Student: Which surface does this minibinder cover? The target is a DUF952 domain-containing protein from Ophiocordyceps australis, or possibly one domain of it.

Target sequence: MAQINNVKFAFKIVSDPPPEPLPEIYPKSELDQSDGFVHLSTAIQVPLTADRFFAAHQTLWVLKLDFEKMADLVKWENDFPHLYSDFGAQHIVAVHKVERAHDHSWDETMHSAPWLE

Starting binder: QESVEELKRKLRKILRHFPRGQRRAYEGRPAFRGDDEASRRELERLLRRASSQYRDAPEILRQ

Predicted structure:
């Protein structure tokens, strides 16, 4: 499948507070390290990914990444962007802390978030 | 104020440049089955989201 090369942003969901200051090389999760790539999401995928993989968490951080700085190192596998490289402070354009109520899904909490626009 | 049908049309123009799974994720939202004001507002948000995700969206919409 041909990939869209003009995508502007991708998103990384993390369950631990980002290091301050943001590091030049962001620490990979155990899953990312095991798989050999960084799992990213597109804007429409963020709430879906959060509900699928972070249902046990009530606080997440969503890192908005400048996709244009990494696009040549991204493979689109199963319709998800997978980054085969490190990323870090130079790629991170925003960090969004998100908290949900116990009885709300991540989709209910964030689908209308303006930072996903 | 754009109608539900105009918003869906614009979204579909952008989305055909997206991978199939991405297009399905947008089109699976409840707003694509609705015709009320809540649906219209969600479609506006989805259009902005798709447009910010894809650099060529302004040019595609001008066509």
């Amino acid at each position: 499948m041909a990939q869209i090369n003009n995508v502007k942003f991708a998103f990384k969901i993390v369950s631990d507070p980002p290091p301050e200051p943001l590091p030049e090389i962001y620490p990979k999760s155990e899953l990312d390290q095991s798989d050999g790539f960084v799992h990213l999401s597109t804007a429409i995928q963020v709430p879906l990914t959060a509900d699928r993989f972070f249902a046990a968490h009530q606080t997440l951080w969503v890192l908005k990444l400048d996709f244009e700085k990494m696009a040549d190192l991204v493979k689109w596998e199963n319709d998800f962007p997978h980054l085969y490289s490190d990323f870090g402070a130079q790629h991170i354009v925003a960090v969004h802390k998100v908290e949900r109520a116990h009885d709300h899904s991540w989709d209910e909490t964030m689908h209308s978030a303006p930072w996903l626009e | 104020q754009e109608s539900v049908e105009e918003l869906k049309r614009k979204l579909r123009k952008i989305l055909r440049h997206f991978p199939r799974g991405q297009r399905r994720a947008y089109e699976g939202r409840p707003a694509f089955r609705g015709d009320d004001e809540a649906s219209r507002r969600e479609l506006e948000r989805l259009l902005r989201r798709a447009s910010s995700q894809y650099r060529d969206a302004p040019e595609i919409l001008r066509q």

Tutor: It covers the target's N-terminal stretch around I4 to F9, a patch from T42 to Q45, and the C-terminal region from D107 to E117, and also reaches target E68 and D79. Every structure and outcome we discuss is computed, and none is measured.

Student: Briefly, how does the binder mutation P19L change binding?

Tutor: It is predicted to erode binding sharply. Binder P19 sits in a loop and rests against target I4. Leucine is also hydrophobic, yet the mutant has no reliable docked position. Proline's ring restricts the backbone, so it may help shape this loop. The starting design remains the current lead.

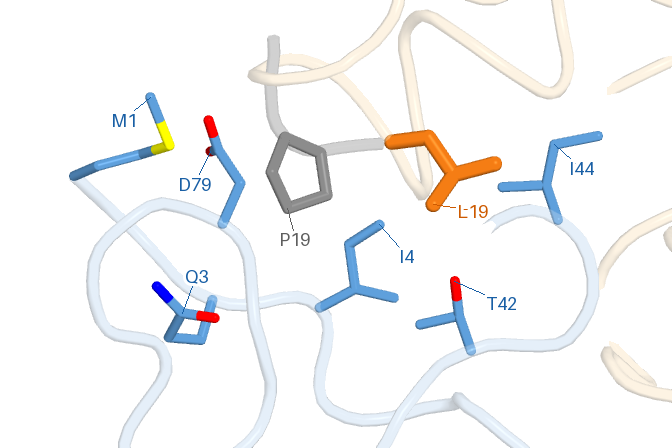
P19L overlaid on the starting pose near target Q3, I4 and T42, with the old side chain gray, the new one orange and target residues blue. Only one of the repeated predictions is pictured each time, with dashes for its possible hydrogen bonds; a bond that most other predictions lack is treated as absent in the text.

Student: Would you expect Y26E/L46H/R49F to destabilise the complex?

Tutor: Yes, it is likely destabilised severely, and no convincing pose emerges. In the lead, Y26 on helix 2 lies against target I44, which L46 on helix 3 only grazes. Binder R49 contacts target A43, I44 and L116 and hydrogen-bonds to the target's backbone. The mutant puts polar groups near an isoleucine and removes those hydrogen bonds, but the blame can't be divided.

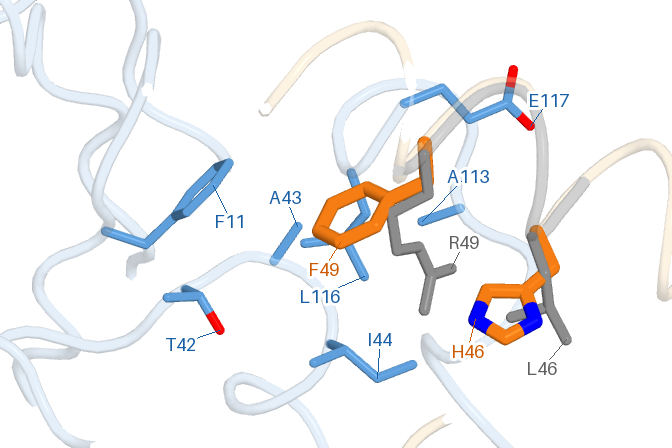
R49F and L46H overlaid on the starting pose near target A43, I44 and L116.

Student: True or false: R20E/R49Q/S52R would cost the binder some of its binding.

Tutor: False; a large gain is predicted, and this mutant becomes the current lead. On helix 3, S52 hydrogen-bonded to the backbone of target E117, whereas R52 forms a salt bridge with that residue. Binder Q49 keeps arginine's hydrogen bond to the backbone of target L116 and lies against target A43 and E117. On helix 2, R20 only brushed target D79, and E20 has no lasting contact. The new charge pair is a plausible contributor, though the three mutations share the result.

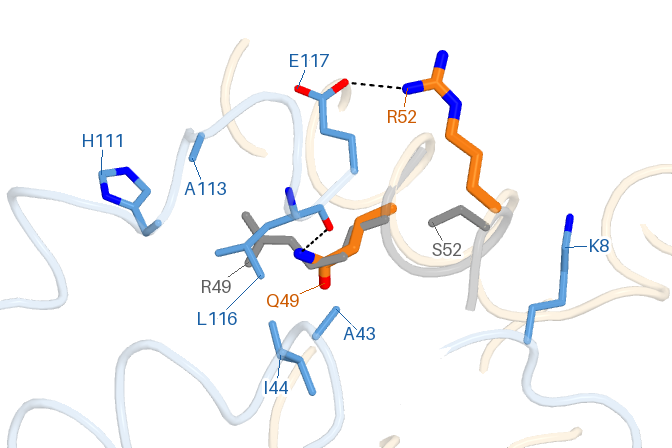
R49Q and S52R with target A43, L116 and E117.

Student: Is binding enhanced by R55Y?

Tutor: No, it is predicted to be greatly diminished. Binder R55, in the loop after helix 3, forms a salt bridge with target E68 and a backbone hydrogen bond with target N6. Tyrosine keeps the backbone bond, hydrogen-bonds to E68 and touches target K8, but the pose shifts. A neutral hydrogen bond seems a poor substitute for the charge pair.

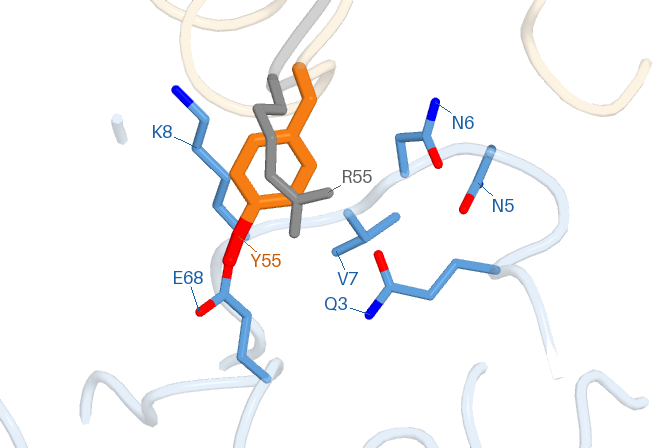
R55Y with target N6, K8 and E68.

Student: Does P19A/Q22E/R29H weaken or strengthen the association?

Tutor: It weakens it greatly in the prediction, leaving the binder's placement uncertain. In the current lead, P19 touches target Q3, Q22 hydrogen-bonds to target T42 and the backbone of target D79, and R29 pairs with target D107. Glutamate lacks glutamine's hydrogen-bond donor, and histidine is short and mostly neutral. Either could matter, as could losing the proline.

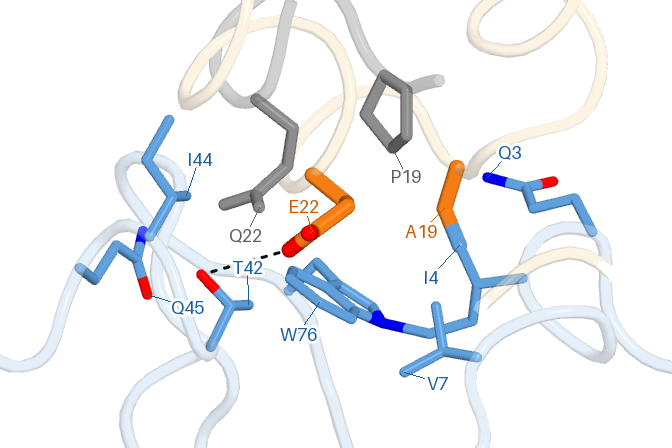
Q22E and P19A with target Q3, I4, T42 and Q45.

Student: I'm thinking about R52E. Is it worth it?

Tutor: Probably not; binding is predicted to fall steeply. Binder E52 finds a salt bridge with target K8, but gives up arginine's bridge with target E117 while staying against that residue. Two neighbouring acids probably repel, which suggests that this position suits a positive charge.

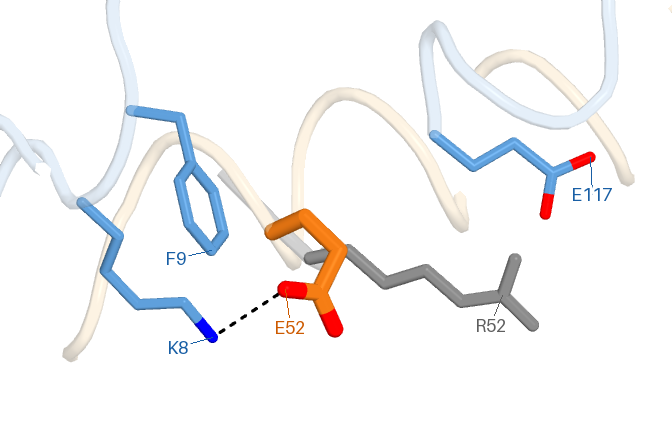
R52E with target K8, F9 and E117.

Student: What does A25P/R45N/Q53P do to binding?

Tutor: It erodes predicted binding badly, with no dependable pose. Binder A25 sits against target I44, R45 hydrogen-bonds to the backbone of target H111, and Q53 makes a backbone hydrogen bond with target K8. Prolines lack the backbone NH and could distort helices 2 and 3, while asparagine has much less reach than arginine. These effects can't be separated here.

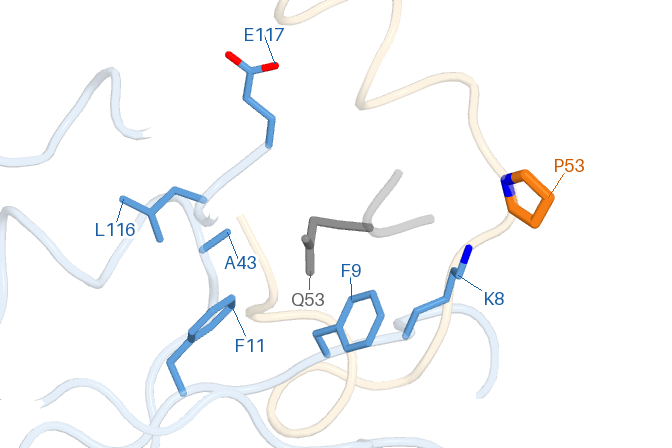
Q53P overlaid on the lead's pose near target K8, F9 and A43.

Student: Would you expect A25R to destabilise the complex?

Tutor: Yes, it is likely destabilised a great deal. Binder A25 presents just a methyl group from helix 2 to target I44. With arginine, the binder has no clear placement. I infer that a long, charged side chain fits poorly in this close, hydrophobic contact.

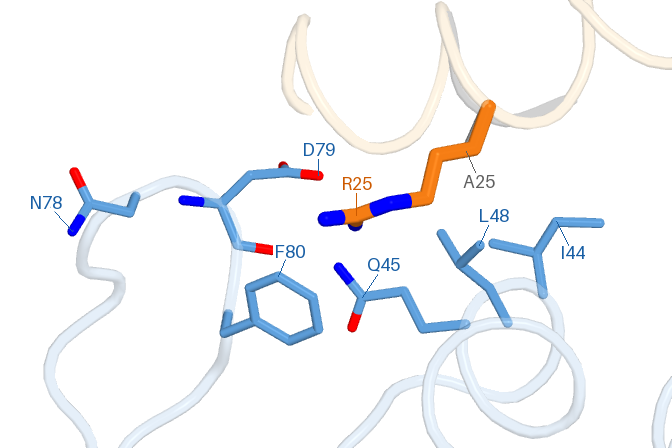
A25R overlaid on the lead's pose near target I44, Q45 and D79.

Student: True or false: R45E would cost some binding.

Tutor: True; a large loss is predicted, and the docking becomes unreliable. From helix 3, R45 hydrogen-bonds to the backbone of target H111 and lies against target S112 and E117. Glutamate can't donate that bond and would bring negative charge toward the target's acidic end.

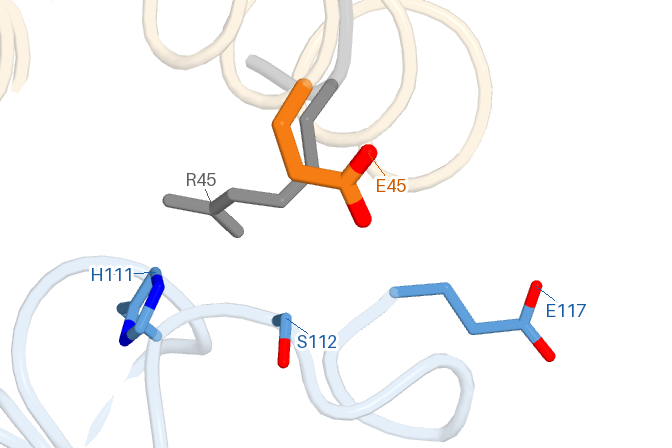
R45E with target H111, S112 and E117.

Student: Does R29Y enhance binding?

Tutor: No, computed binding is strongly diminished. Binder R29, in the loop after helix 2, does two jobs: it leans on target I44 and forms a salt bridge with target D107. Tyrosine could offer hydrophobic surface but no charge, which may be why no trustworthy pose appears.

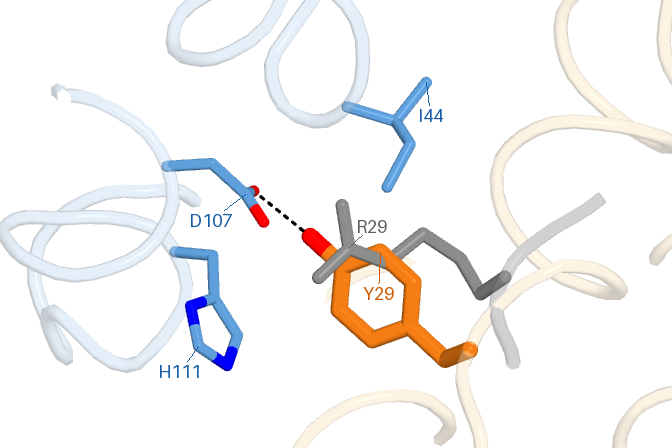
R29Y with target I44, D107 and H111.

Student: Does Q22Y/R29Y/R45Q strengthen or weaken the association?

Tutor: It is predicted to weaken it greatly, with no settled pose. It replaces the binder's hydrogen-bonding partners for target T42, D79 and H111, along with its charged partner for target D107. Since R29Y alone already does so poorly, we learn little about the other two mutations.

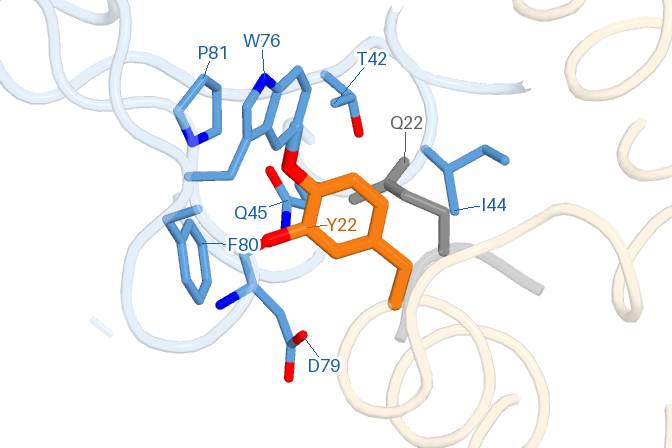
Q22Y with target T42, Q45, W76 and D79.

Student: What about Y26F? Is that worth making?

Tutor: Probably not; predicted binding drops sharply, and the binder's position becomes doubtful. Binder Y26 lies against target I44, and phenylalanine keeps the ring, removing only the hydroxyl. That hydroxyl has no evident bond to the target, so the contacts don't explain the loss.

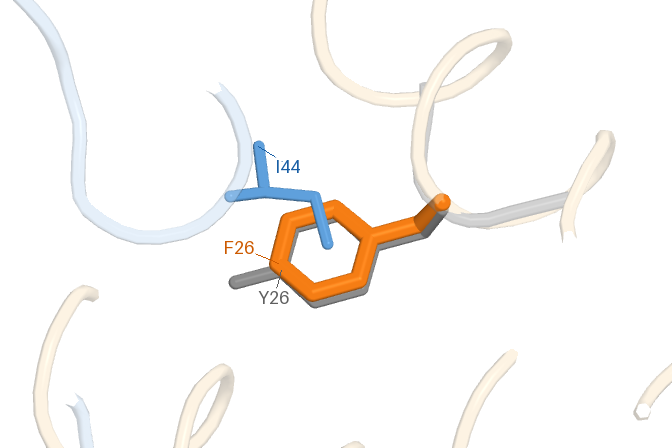
Y26F overlaid on the lead's pose beside target I44.

Student: How does R55W affect binding?

Tutor: It erodes it heavily in the prediction, leaving no credible pose. Tryptophan is bulky and can't reproduce the salt bridge between binder R55 and target E68. Both aromatic replacements here fare badly, consistent with a need for a flexible, positive side chain.

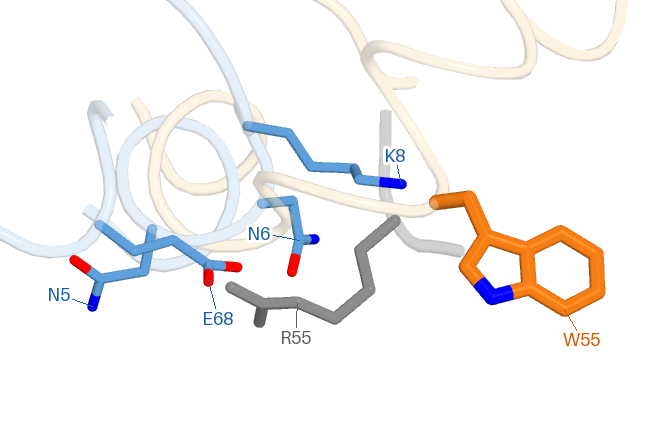
R55W overlaid on the lead's pose near target N6, K8 and E68.

Student: Would you expect S39A to destabilise the complex?

Tutor: No, the complex is likely stabilised, and this mutant becomes the current lead. Neither serine nor alanine at this helix 3 position holds a contact with the target. Elsewhere, binder P19 gains contacts with target A2 and D79, and binder G21 a backbone hydrogen bond to D79, while backbone bonds from binder Q53 and R55 to target K8 and N6 disappear. Alanine favors helices and may steady the binder, but the contacts give no clear explanation.

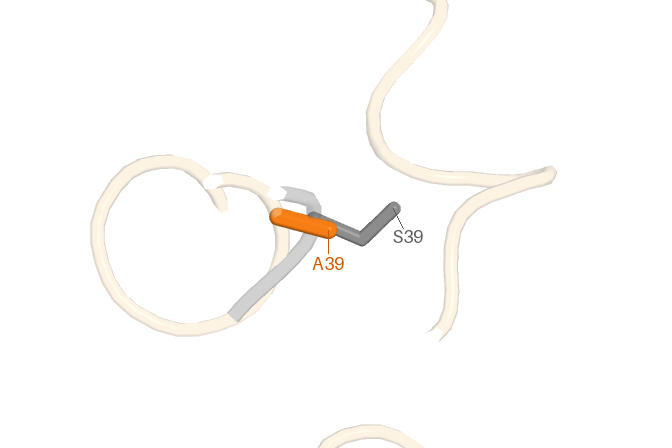
S39A, with no target residue close enough to be drawn.

Student: True or false: with A39 in place, R45E would cost binding.

Tutor: True; the predicted loss is large on this background too. This time there is a pose to inspect: binder E45 still touches target S112 but lacks the hydrogen bond to the backbone of target H111. New contacts, from binder H17 to target Q3 and binder E42 to target H111, apparently don't compensate. Again, the site seems to prefer a positive hydrogen-bond donor.

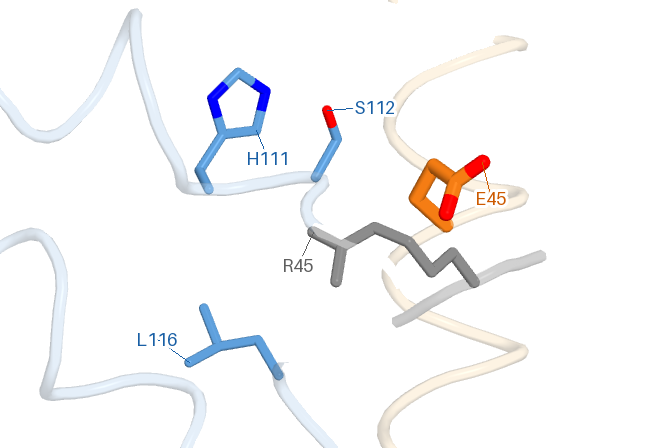
R45E with target H111, S112 and L116.

Student: Is binding enhanced by E20D/R45Q/R52P?

Tutor: No, it is predicted to be much diminished, with no firm placement. Binder E20 only skims target D79, but R45 bonds to the backbone of target H111, and in this lead the backbone of R52 bonds to target N6. The mutant removes two positive charges from helix 3 and inserts a proline. Both are plausible causes, though neither is isolated.

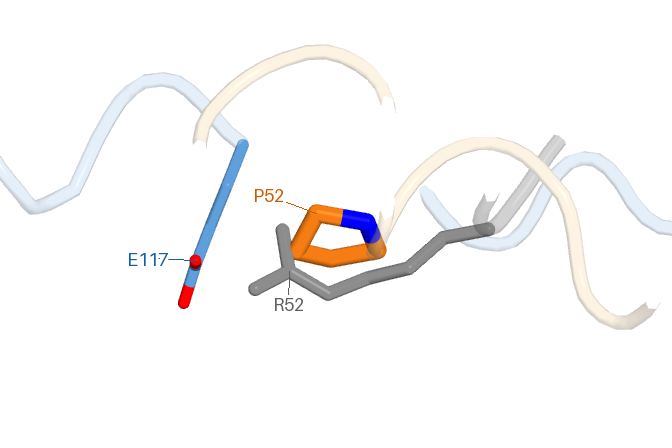
R52P beside target E117.

Student: Does F18L weaken or strengthen the association?

Tutor: It strengthens it in the prediction, making this mutant the current lead. Binder F18, in the loop before helix 2, rests on target I4, whereas leucine keeps no steady target contact. Binder P19 also loses contact with target A2 and D79. In exchange, binder R48 forms a salt bridge with target E117, R52 rests on E117 again, and Q53 regains its backbone bond with target K8. The smaller side chain may let helix 3 seat better.

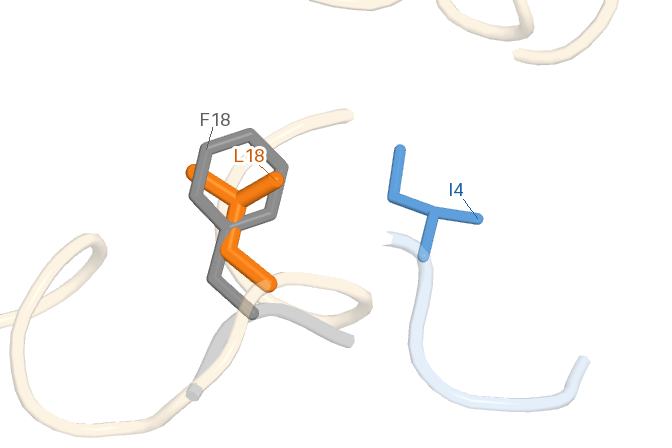
F18L beside target I4.

Student: I'm considering Y26M. Worth it?

Tutor: Probably not; binding is predicted to fall a long way, and no reliable pose remains. Methionine is hydrophobic and could in principle replace binder Y26 against target I44. With phenylalanine also faring badly, hydrophobicity alone seems insufficient. Tyrosine may help hold the binder's own shape, but that is conjecture.

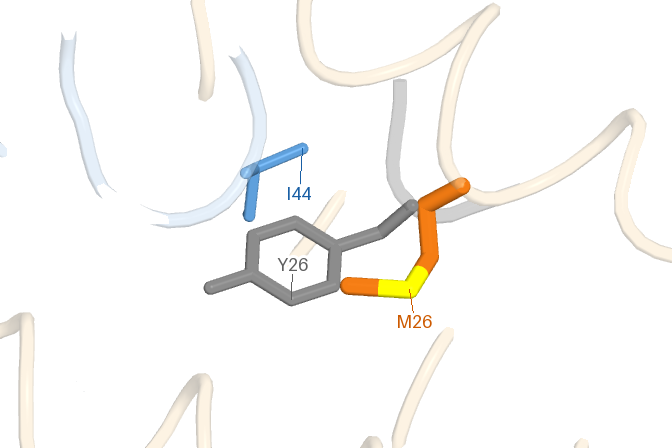
Y26M beside target I44.

Student: Which design is best overall?

Tutor: The one carrying F18L/R20E/S39A/R49Q/S52R. Its predicted binding is far better than the starting design's, and its interface is modelled with confidence.

Final binder: QESVEELKRKLRKILRHLPEGQRRAYEGRPAFRGDDEAARRELERLLRQASRQYRDAPEILRQ

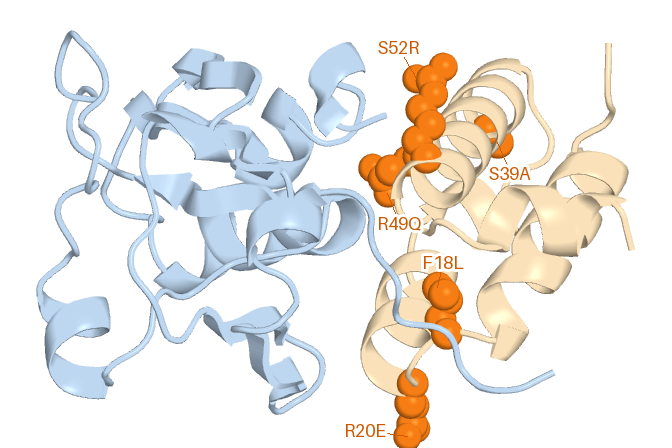
The final complex, with the target pale blue, the binder pale orange and side chains that differ from the start as orange spheres.

Student: So what does this target want from a binder?

Tutor: The predictions favor arginines facing its acidic residues: binder R29 for target D107, R55 for target E68, and R45, R48 and R52 around target E117. At target I44, they favor a small residue at binder position 25 and tyrosine itself at 26.

Hydrogen bonds complete the modelled interface, from binder Q22 to target T42, Q45 and D79, from Q49 to the backbone of target L116, and from the backbones of binder Q53 and R55 to target K8 and N6. Binder P19 is best kept, while L18 and A39 seem to help indirectly.

The predictions argue against acids at binder positions 45 and 52, aromatic replacements at 29 and 55, and arginine at 25. Prolines in the contacting helices also look risky, though they appear only alongside other mutations.